A surface that mixes greasy and charged side chains poses a double problem: a binder must cover the hydrocarbon while leaving each charge a partner or access to water. Our example is a Bro-N domain-containing protein from Bacteroidales, possibly just one domain of it. Every structure and binding effect described here is computed, and none has been measured.

Target sequence: MSACEIADLLGVFSGKVNGQIKAIFKEGLLMETETVRRIRSEQGFVDLYSIEMITILSFRIATPQAKTLRRWIIDRLTEKNSSTSPMIVCYTLGKRYN

Starting design, a 78-residue minibinder: MNMSIRLILLALAGLAANGSDDYEEDLKTLSKALKEFAKNHKHSKKLKKLLSILKKSGGKPSKVAGEIKNIAKEILNN

Predicted starting complex, target first:
């Protein structure tokens, strides 16, 4: 999921998302080499962020959209069934918010 | 490391920087989830320290936000 897609998901501008991502990497909470995938697109290169980044961003950003996402993440993490994978979470979020 | 534990730790680290109205409820729920997943995890000593800090704050860890983040960072990086 790109920074622009995350911004739309969380109801903030891309600048806010990019600032938070930079802070998270600087703090050492996530490793850039493990979190970011750069892909070639028709418009150039696009950075895609992992579910770990989306998760921490949802808790660092105080918007109604982020609150909805935080609730959903917590519900999935607290269920006793372990069939929900991080890949399914990422796919579901993309489908729901495009 | 178990991905669920990673996501819980990242959620806690993110929440520590957030001052929203849902802070206390989310903190309690994440702490409960962490306790369940930590029972058999190799980092159980550090996880127990984190759980102790979360309990000590009484659900208002704004004073200990830095400690929560630092311990979560240690666990995530090990």
């Amino acid at each position: 999921m790109s920074a622009c897609e995350i911004a739309d998901l969380l109801g903030v501008f891309s600048g806010k998302v990019n600032g938070q991502i930079k802070a998270i990497f600087k703090e050492g909470l996530l490793m850039e080499t493990e979190t970011v995938r750069r892909i070639r697109s028709e418009q150039g290169f696009v950075d895609l962020y992992s579910i770990e980044m989306i998760t921490i961003l949802s808790f660092r950003i105080a918007t109604p959209q982020a609150k909805t996402l935080r609730r959903w993440i917590i519900d999935r993490l607290t269920e006793k069934n372990s069939s929900t994978s991080p890949m399914i979470v990422c796919y579901t979020l993309g489908k729901r918010y495009n | 490391m178990n991905m669920s534990i990673r996501l819980i730790l990242l959620a806690l680290a993110g929440l520590a920087a957030n001052g929203s109205d849902d802070y206390e409820e989310d903190l309690k729920t994440l702490s409960k989830a962490l306790k369940e997943f930590a029972k058999n995890h190799k980092h159980s000593k550090k996880l127990k320290k984190l759980l102790s800090i979360l309990k000590k704050s009484g659900g208002k860890p704004s004073k200990v936000a830095g400690e929560i983040k630092n311990i979560a960072k240690e666990i995530l990086n090990n």

The binder's helices 1 and 2 lie against the target's Ile56, Phe59, Ile74 and Leu77, with Glu52 and Arg70 nearby, while helix 4 reaches the target's Glu27, Gly28 and Leu29. Each variant is compared with the parent, the best design so far. Mutations always refer to the binder.

We begin with L7S, A11F and G14Q, all in helix 1. Leu7 rests against the target's Glu52, Thr55 and Leu77, Ala11 against its Phe59, and Gly14 grazes its Ile56, Phe59 and Arg60. Under these mutations, predicted binding is worse. Ser7 keeps only Leu77, Phe11 reaches widely from Thr55 to Leu77, and Gln14 meets Ile56 and Phe59. The binder shifts and loses its Asp26 salt bridge to the target's Arg70, suggesting that the added bulk displaces the helix.

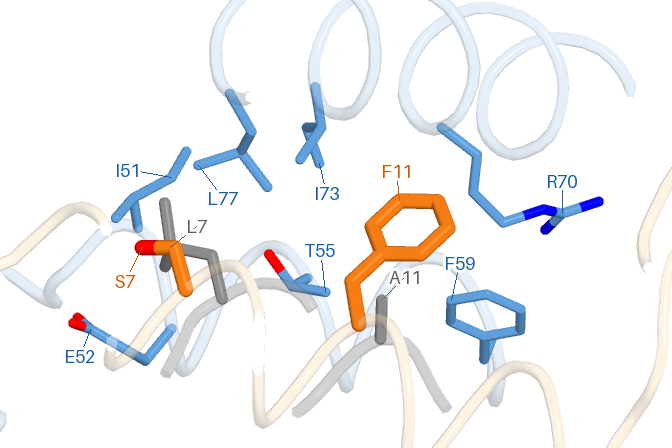
A11F and L7S near the target's Thr55, Phe59 and Leu77, with old side chains gray, new ones orange and target residues blue. In every panel, a dashed line is a polar contact in that particular model; the description keeps to bonds found in a majority of the models.

Next come N18E, A33L and K73R. Asn18, in a loop, hydrogen-bonds to the backbone of the target's Phe59, and Ala33 in helix 2 brushes its Thr78. Lys73 in helix 4 bonds to the target's Glu27 backbone and lies over Gly28 and Leu29. With these installed, the binder is predicted to be about equivalent. Glu18 loses the hydrogen bond, Leu33 reaches the target's Leu77, and Arg73 keeps its backbone bond. Gain and loss may cancel, and the parent stays.

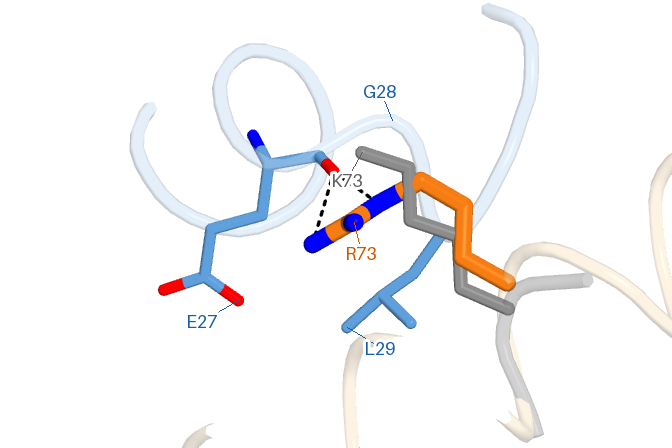
K73R beside the target's Glu27, Gly28 and Leu29.

Consider R6K, E25K, A33K and K69R. Arg6, Glu25 and Lys69 form salt bridges with the target's Glu52, Arg71 and Glu27, respectively, while Ala33 skims its Thr78. Bottom line on this set: predicted binding essentially unaffected. Lys6 preserves its bridge, Lys25 loses contact, and Arg69 leans on Glu27 and Leu29 without a bridge. Lys33 settles against Thr78, perhaps offsetting the lost charge pairs.

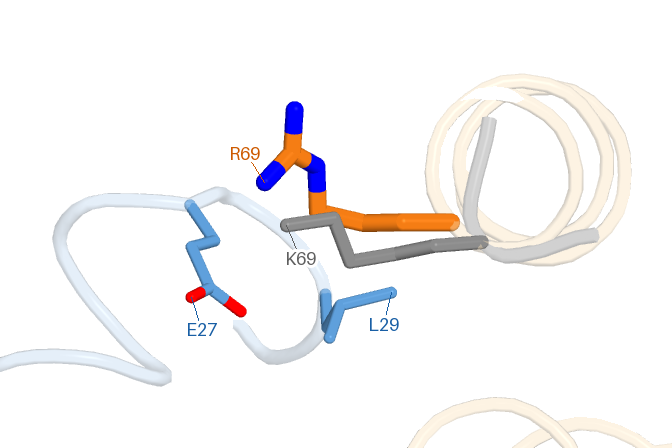
K69R beside the target's Glu27 and Leu29.

Now A33L and K73R return, joined by I5L and Y23I. Ile5 and Tyr23 have no lasting target contact; Ala33 borders the target's Thr78 and Lys73 its Glu27 loop edge. Under this combination, modelled binding is better, and the variant becomes the parent. Leu33 again covers the target's Leu77 and Arg73 holds the Glu27 backbone, while Leu5 and Ile23 stay off the interface. The contrast with their earlier appearance could reflect either keeping Asn18 or the two noncontacting mutations.

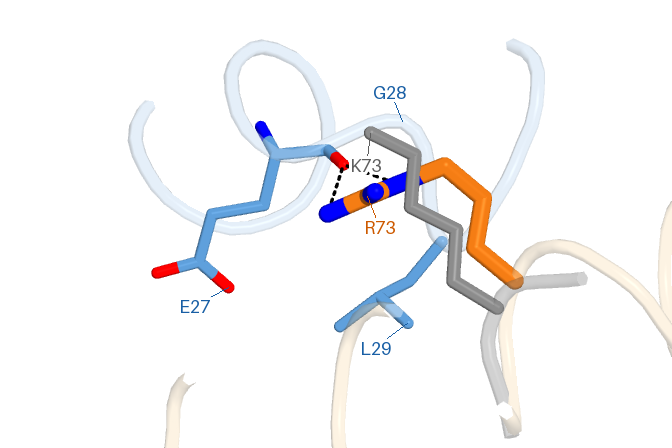
K73R with the target's Glu27, Gly28 and Leu29.

Take L15Q, D22N, L30Q and L33Y. The binder's Leu15 and Leu30 both cover the target's Phe59, with Leu30 also on Ile74. Asp22 pairs with the target's Lys67, and Leu33 sits on its Leu77. With these in place, we expect a far inferior binder. Gln15 stays on Phe59, Gln30 retains only Ile74, Asn22 loses contact, and Tyr33 spans Leu77 and Thr78. Polar amides probably make poor cover for an aromatic ring, and the lost salt bridge may add to the cost.

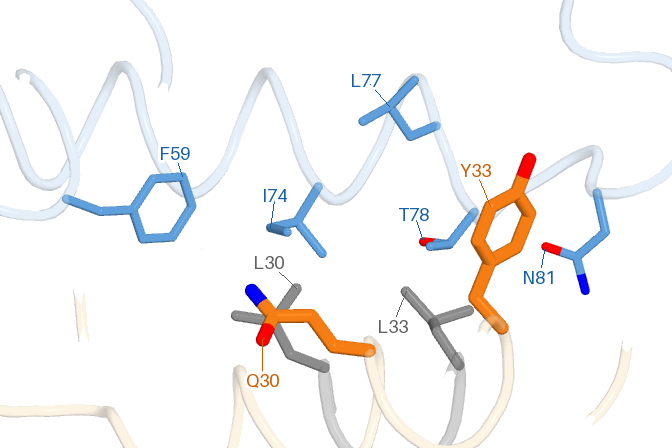
L33Y and L30Q near the target's Phe59, Ile74, Leu77 and Thr78.

Another variant carries A11I, N18H, K69F and L76F. Ala11 touches the target's Phe59, and Asn18 bonds to that residue's backbone beside Arg60. Lys69 bridges to the target's Glu27 and lies on Leu29, which Leu76 just reaches. Bottom line: much poorer predicted binding. Ile11 adds Thr55, and Phe69 and Phe76 keep the same neighbors, but His18 loses the hydrogen bond and Phe69 the bridge. The binder's Asp26 also trades the target's Arg70 for Arg71. Crowding at position 11 is again a plausible contributor.

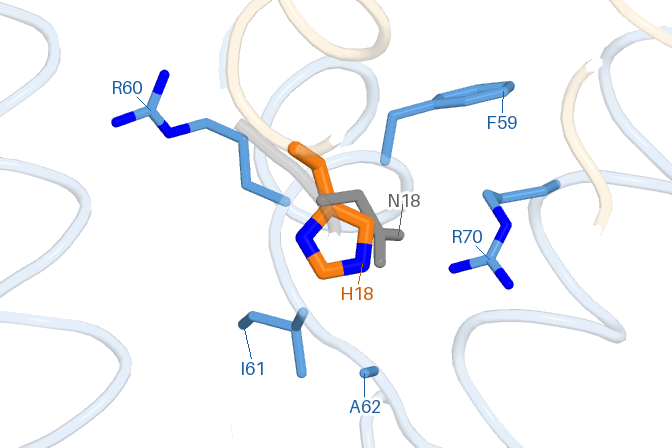
N18H near the target's Phe59, Arg60 and Ala62.

Turn to M3K, L10E, L15Y and A17R in helix 1. Met3 contacts the target's Glu52 and Pro86, Leu10 its Leu30, Glu52 and Ile56, Leu15 its Phe59, and Ala17 its Arg60. Under these mutations, computed binding is far worse, and no reliable complex emerges. We have no new contacts to read, but Glu10 would bury an acid beside Glu52, and Arg17 would bring a positive charge to Arg60.

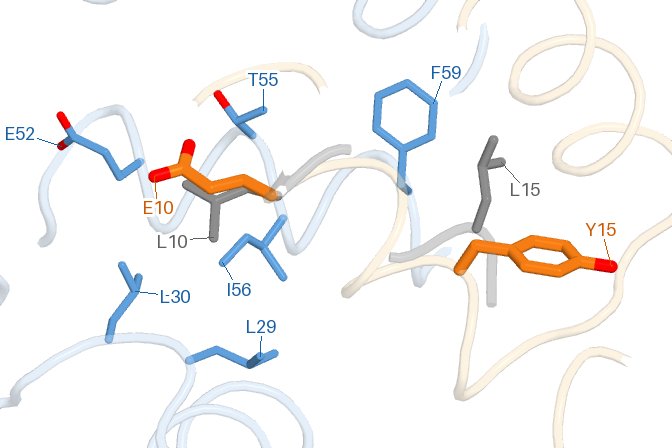
L10E and L15Y near the target's Leu30, Glu52, Ile56 and Phe59.

Next are G19D, N40S, A65R and K69I. Of the original residues, only Lys69 holds the target, through Glu27 and Leu29. With these installed, the model predicts a superior binder, which becomes the parent. Ile69 packs against both residues, and Arg65 takes over the salt bridge to Glu27, despite approaching the target's positive Arg60. Asp19 and Ser40 make no persistent contact. Dividing the work between a hydrophobic residue and a charged one may explain the gain, though neither is tested alone.

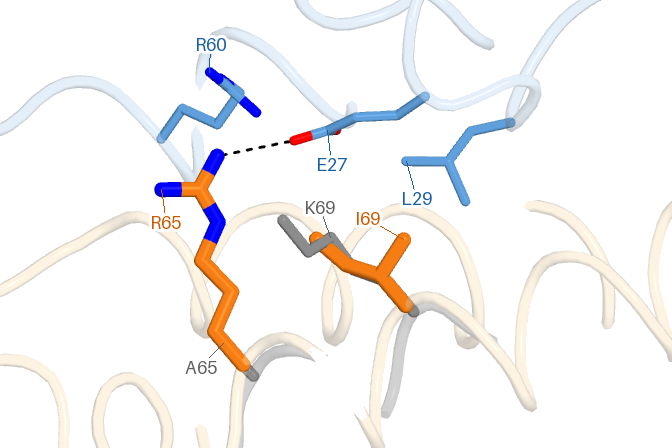
K69I and A65R near the target's Glu27, Leu29 and Arg60.

Now examine L10M, E25L, I69V and R73D. Leu10 nestles among the target's Leu30, Glu52 and Ile56, and Glu25 is free in this parent. Ile69 covers the target's Glu27 and Leu29, and Arg73 bonds to the Glu27 backbone. Bottom line on these four: far poorer expected binding. Met10 spreads to Leu29 and Thr55, and Leu25 grazes Arg71, but Val69 loosens and Asp73 cannot donate the hydrogen bond. Helix 4 probably loses its grip, and several helix 1 contacts vanish too.

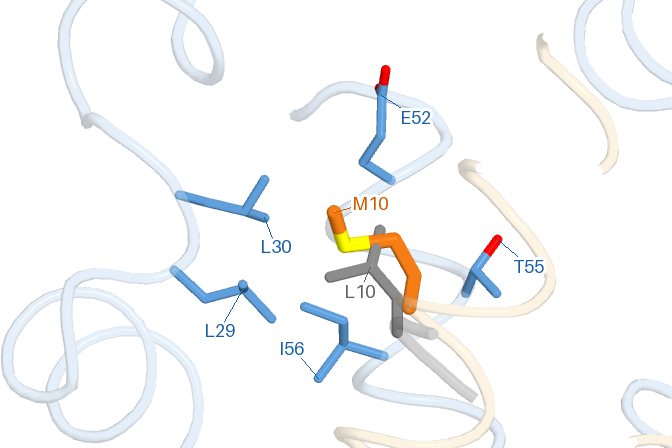
L10M among the target's Leu29, Leu30, Glu52, Thr55 and Ile56.

Consider R6K, E24K, T29A and H41D. Arg6 pairs with the target's Glu52 and Thr29 touches its Ile74, while Glu24 and His41 make no regular contact. Under this set, predicted binding improves, giving a new parent. Lys6 both pairs with Glu52 and packs against it, Ala29 keeps Ile74, and Lys24 and Asp41 remain free. The binder's Asp26 gains packing on the target's Arg70, and Leu33 on Thr78. The smaller, helix-favoring alanine may let helix 2 settle closer. R6K appeared earlier in a neutral variant, so its share is unclear.

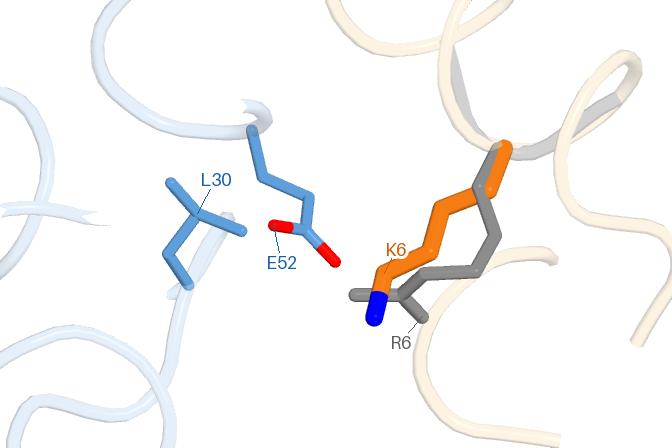
R6K beside the target's Leu30 and Glu52.

We move to L7R, A11E, A13F and S20P. Leu7 lies on the target's Glu52, Thr55 and Leu77, Ala11 on its Phe59 and Ala13 on its Leu29; Ser20, in a loop, brushes its Ala62. With these installed, the binder is predicted to be far inferior and finds no dependable placement. Charges at positions 7 and 11 would have to shed water against a largely nonpolar surface, a likely penalty.

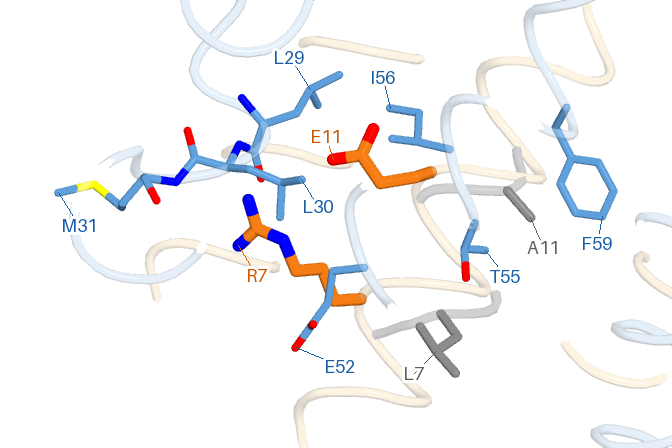
L7R and A11E, laid onto the parent's pose, near the target's Glu52, Thr55, Ile56 and Phe59.

Take L7I, L30H, I69L and R73F. Leu7 spans the target's Glu52, Thr55 and Leu77, the binder's Leu30 covers Phe59 and Ile74, and Ile69 and Arg73 engage the target's Glu27. Bottom line: much weaker predicted binding. Ile7 retains only Leu77, suggesting that shape matters even between isomers. His30 keeps its neighbors but is more polar, Leu69 touches Glu27 and Leu29, and Phe73 gives up the backbone hydrogen bond. Several of these changes could contribute.

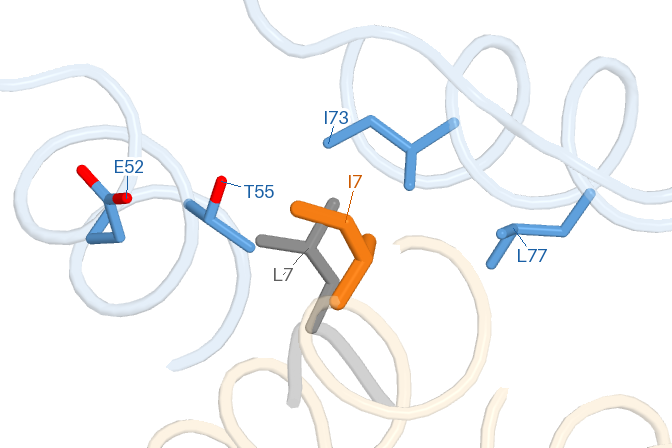
L7I near the target's Glu52, Thr55, Ile73 and Leu77.

Then come L15M, E25Q and I69P. Leu15 rests on the target's Phe59, Glu25 here pairs with its Arg71, and Ile69 contacts its Glu27. Under these mutations, modelled binding is far worse. Met15 keeps Phe59, but Gln25 loses the bridge and Pro69 only skims Leu29. Proline lacks the backbone NH a helix needs and may distort helix 4, which would explain why Arg65 also releases Glu27.

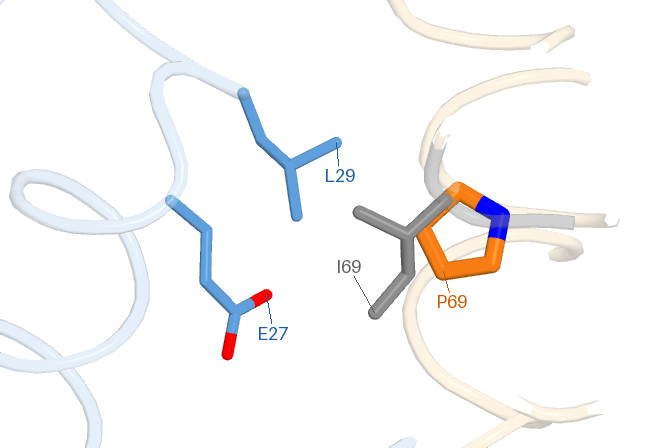
I69P beside the target's Glu27 and Leu29.

Look at L10V, A17D, S20T and L30P. Leu10 contacts the target's Leu30, Glu52 and Ile56, Ala17 its Arg60, and Ser20 lightly its Ala62. The binder's Leu30 covers the target's Phe59 and Ile74. With these installed, a far inferior binder is expected. Val10 reaches only Thr55 and Ile56, and Thr20 stays marginal. Asp17 pairs with Arg60 but nears the negative Glu27. Pro30 leaves Phe59 and probably disturbs helix 2, since neighboring contacts to the target's Arg70 and Ile74 also disappear.

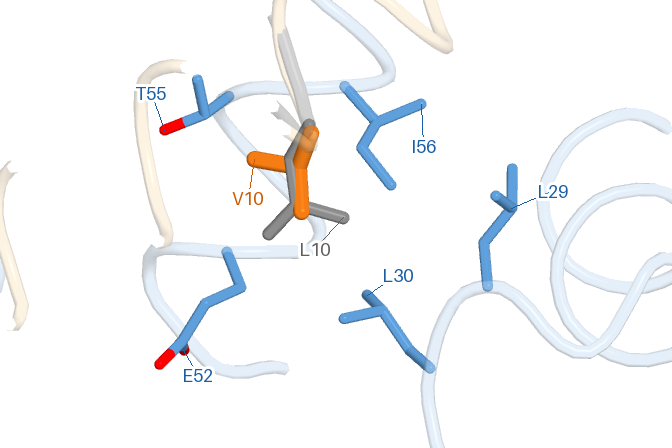
L10V among the target's Leu30, Glu52, Thr55 and Ile56.

Now consider M1S, S4A and E74D. Met1 and Glu74 have no settled target contact, and Ser4 in helix 1 grazes the target's Leu77. Bottom line on this trio: improved predicted binding, and a new parent. Ala4 lightly touches the target's Leu77 and Pro86, while Ser1 and Asp74 stay clear. These contacts do not explain the gain, although alanine may steady the helix.

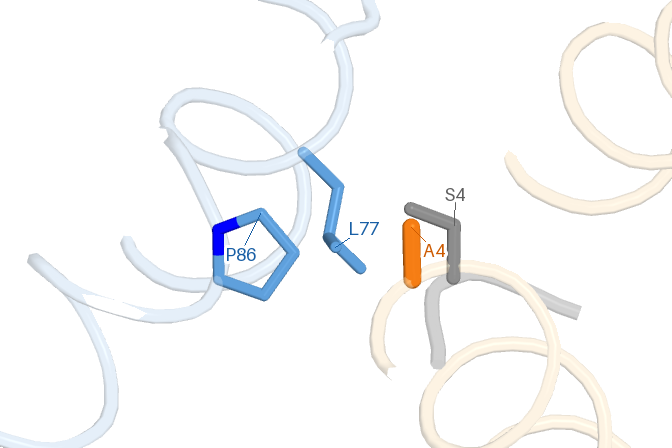
S4A near the target's Leu77 and Pro86.

Next, A4W, G14M, I69K and N77M. Ala4 skims the target's Leu77 and Pro86, Gly14 its Ile56, Phe59 and Arg60, and Asn77 its Gly28; Ile69 covers its Glu27 and Leu29. Under these mutations, computed binding is far worse, with no credible bound arrangement. Tryptophan and methionine may simply not fit where small residues stood. Lys69 was tolerated in earlier parents, so it is a less obvious cause.

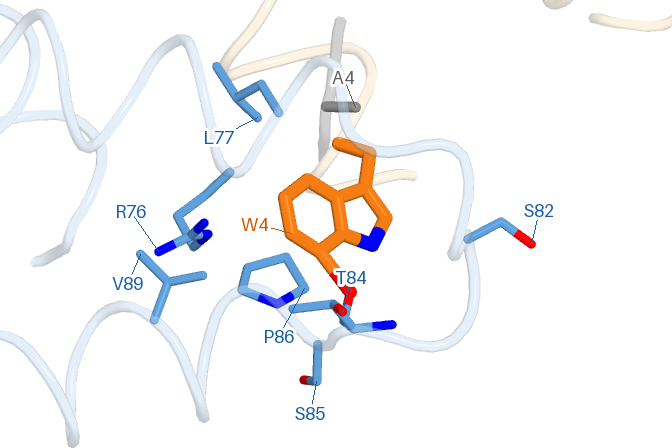
A4W near the target's Leu77, Ser85 and Pro86.

The best design overall is the parent that gained M1S, S4A and E74D. It has a confidently modelled interface and is predicted to bind far better than the starting design.

Final sequence: SNMALKLILLALAGLAANDSDDIKEDLKALSKLLKEFAKSDKHSKKLKKLLSILKKSGGKPSKVRGEIINIARDILNN

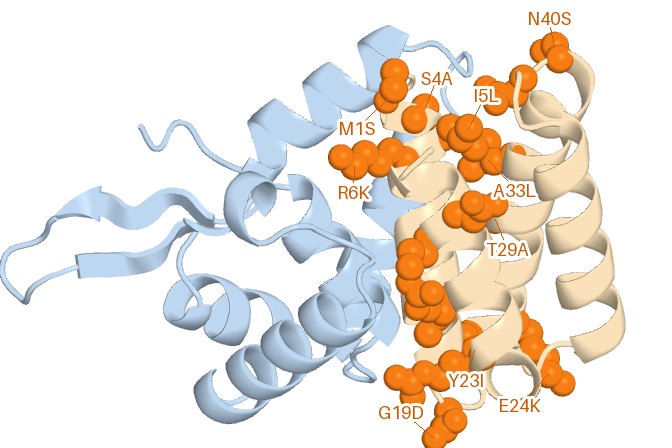
The final complex, with the target pale blue, the binder pale orange and side chains that differ from the start as orange spheres.

What does this target want? Because the mutations came in groups, each preference is an inference. The predictions favor a hydrophobic center: binder leucines at 7, 10, 15, 30 and 33 covering the target's Thr55, Ile56, Phe59, Ile74 and Leu77, with Met3 against its Pro86. Small residues at binder positions 4, 11, 13, 14, 17 and 29 appear to allow a close approach.

Around that center, the predictions favor matched polar partners: the binder's Lys6 for the target's Glu52, Asp22 and Asp26 for its Arg70, and Asn18 for its Phe59 backbone. On helix 4, they favor Arg65 pairing with the target's Glu27, Ile69 covering its Leu29, and a hydrogen-bond donor such as Arg73 for the Glu27 backbone. They disfavor charged or polar replacements in the hydrophobic center, bulk at positions 4, 11 and 14, and proline within the contacting helices.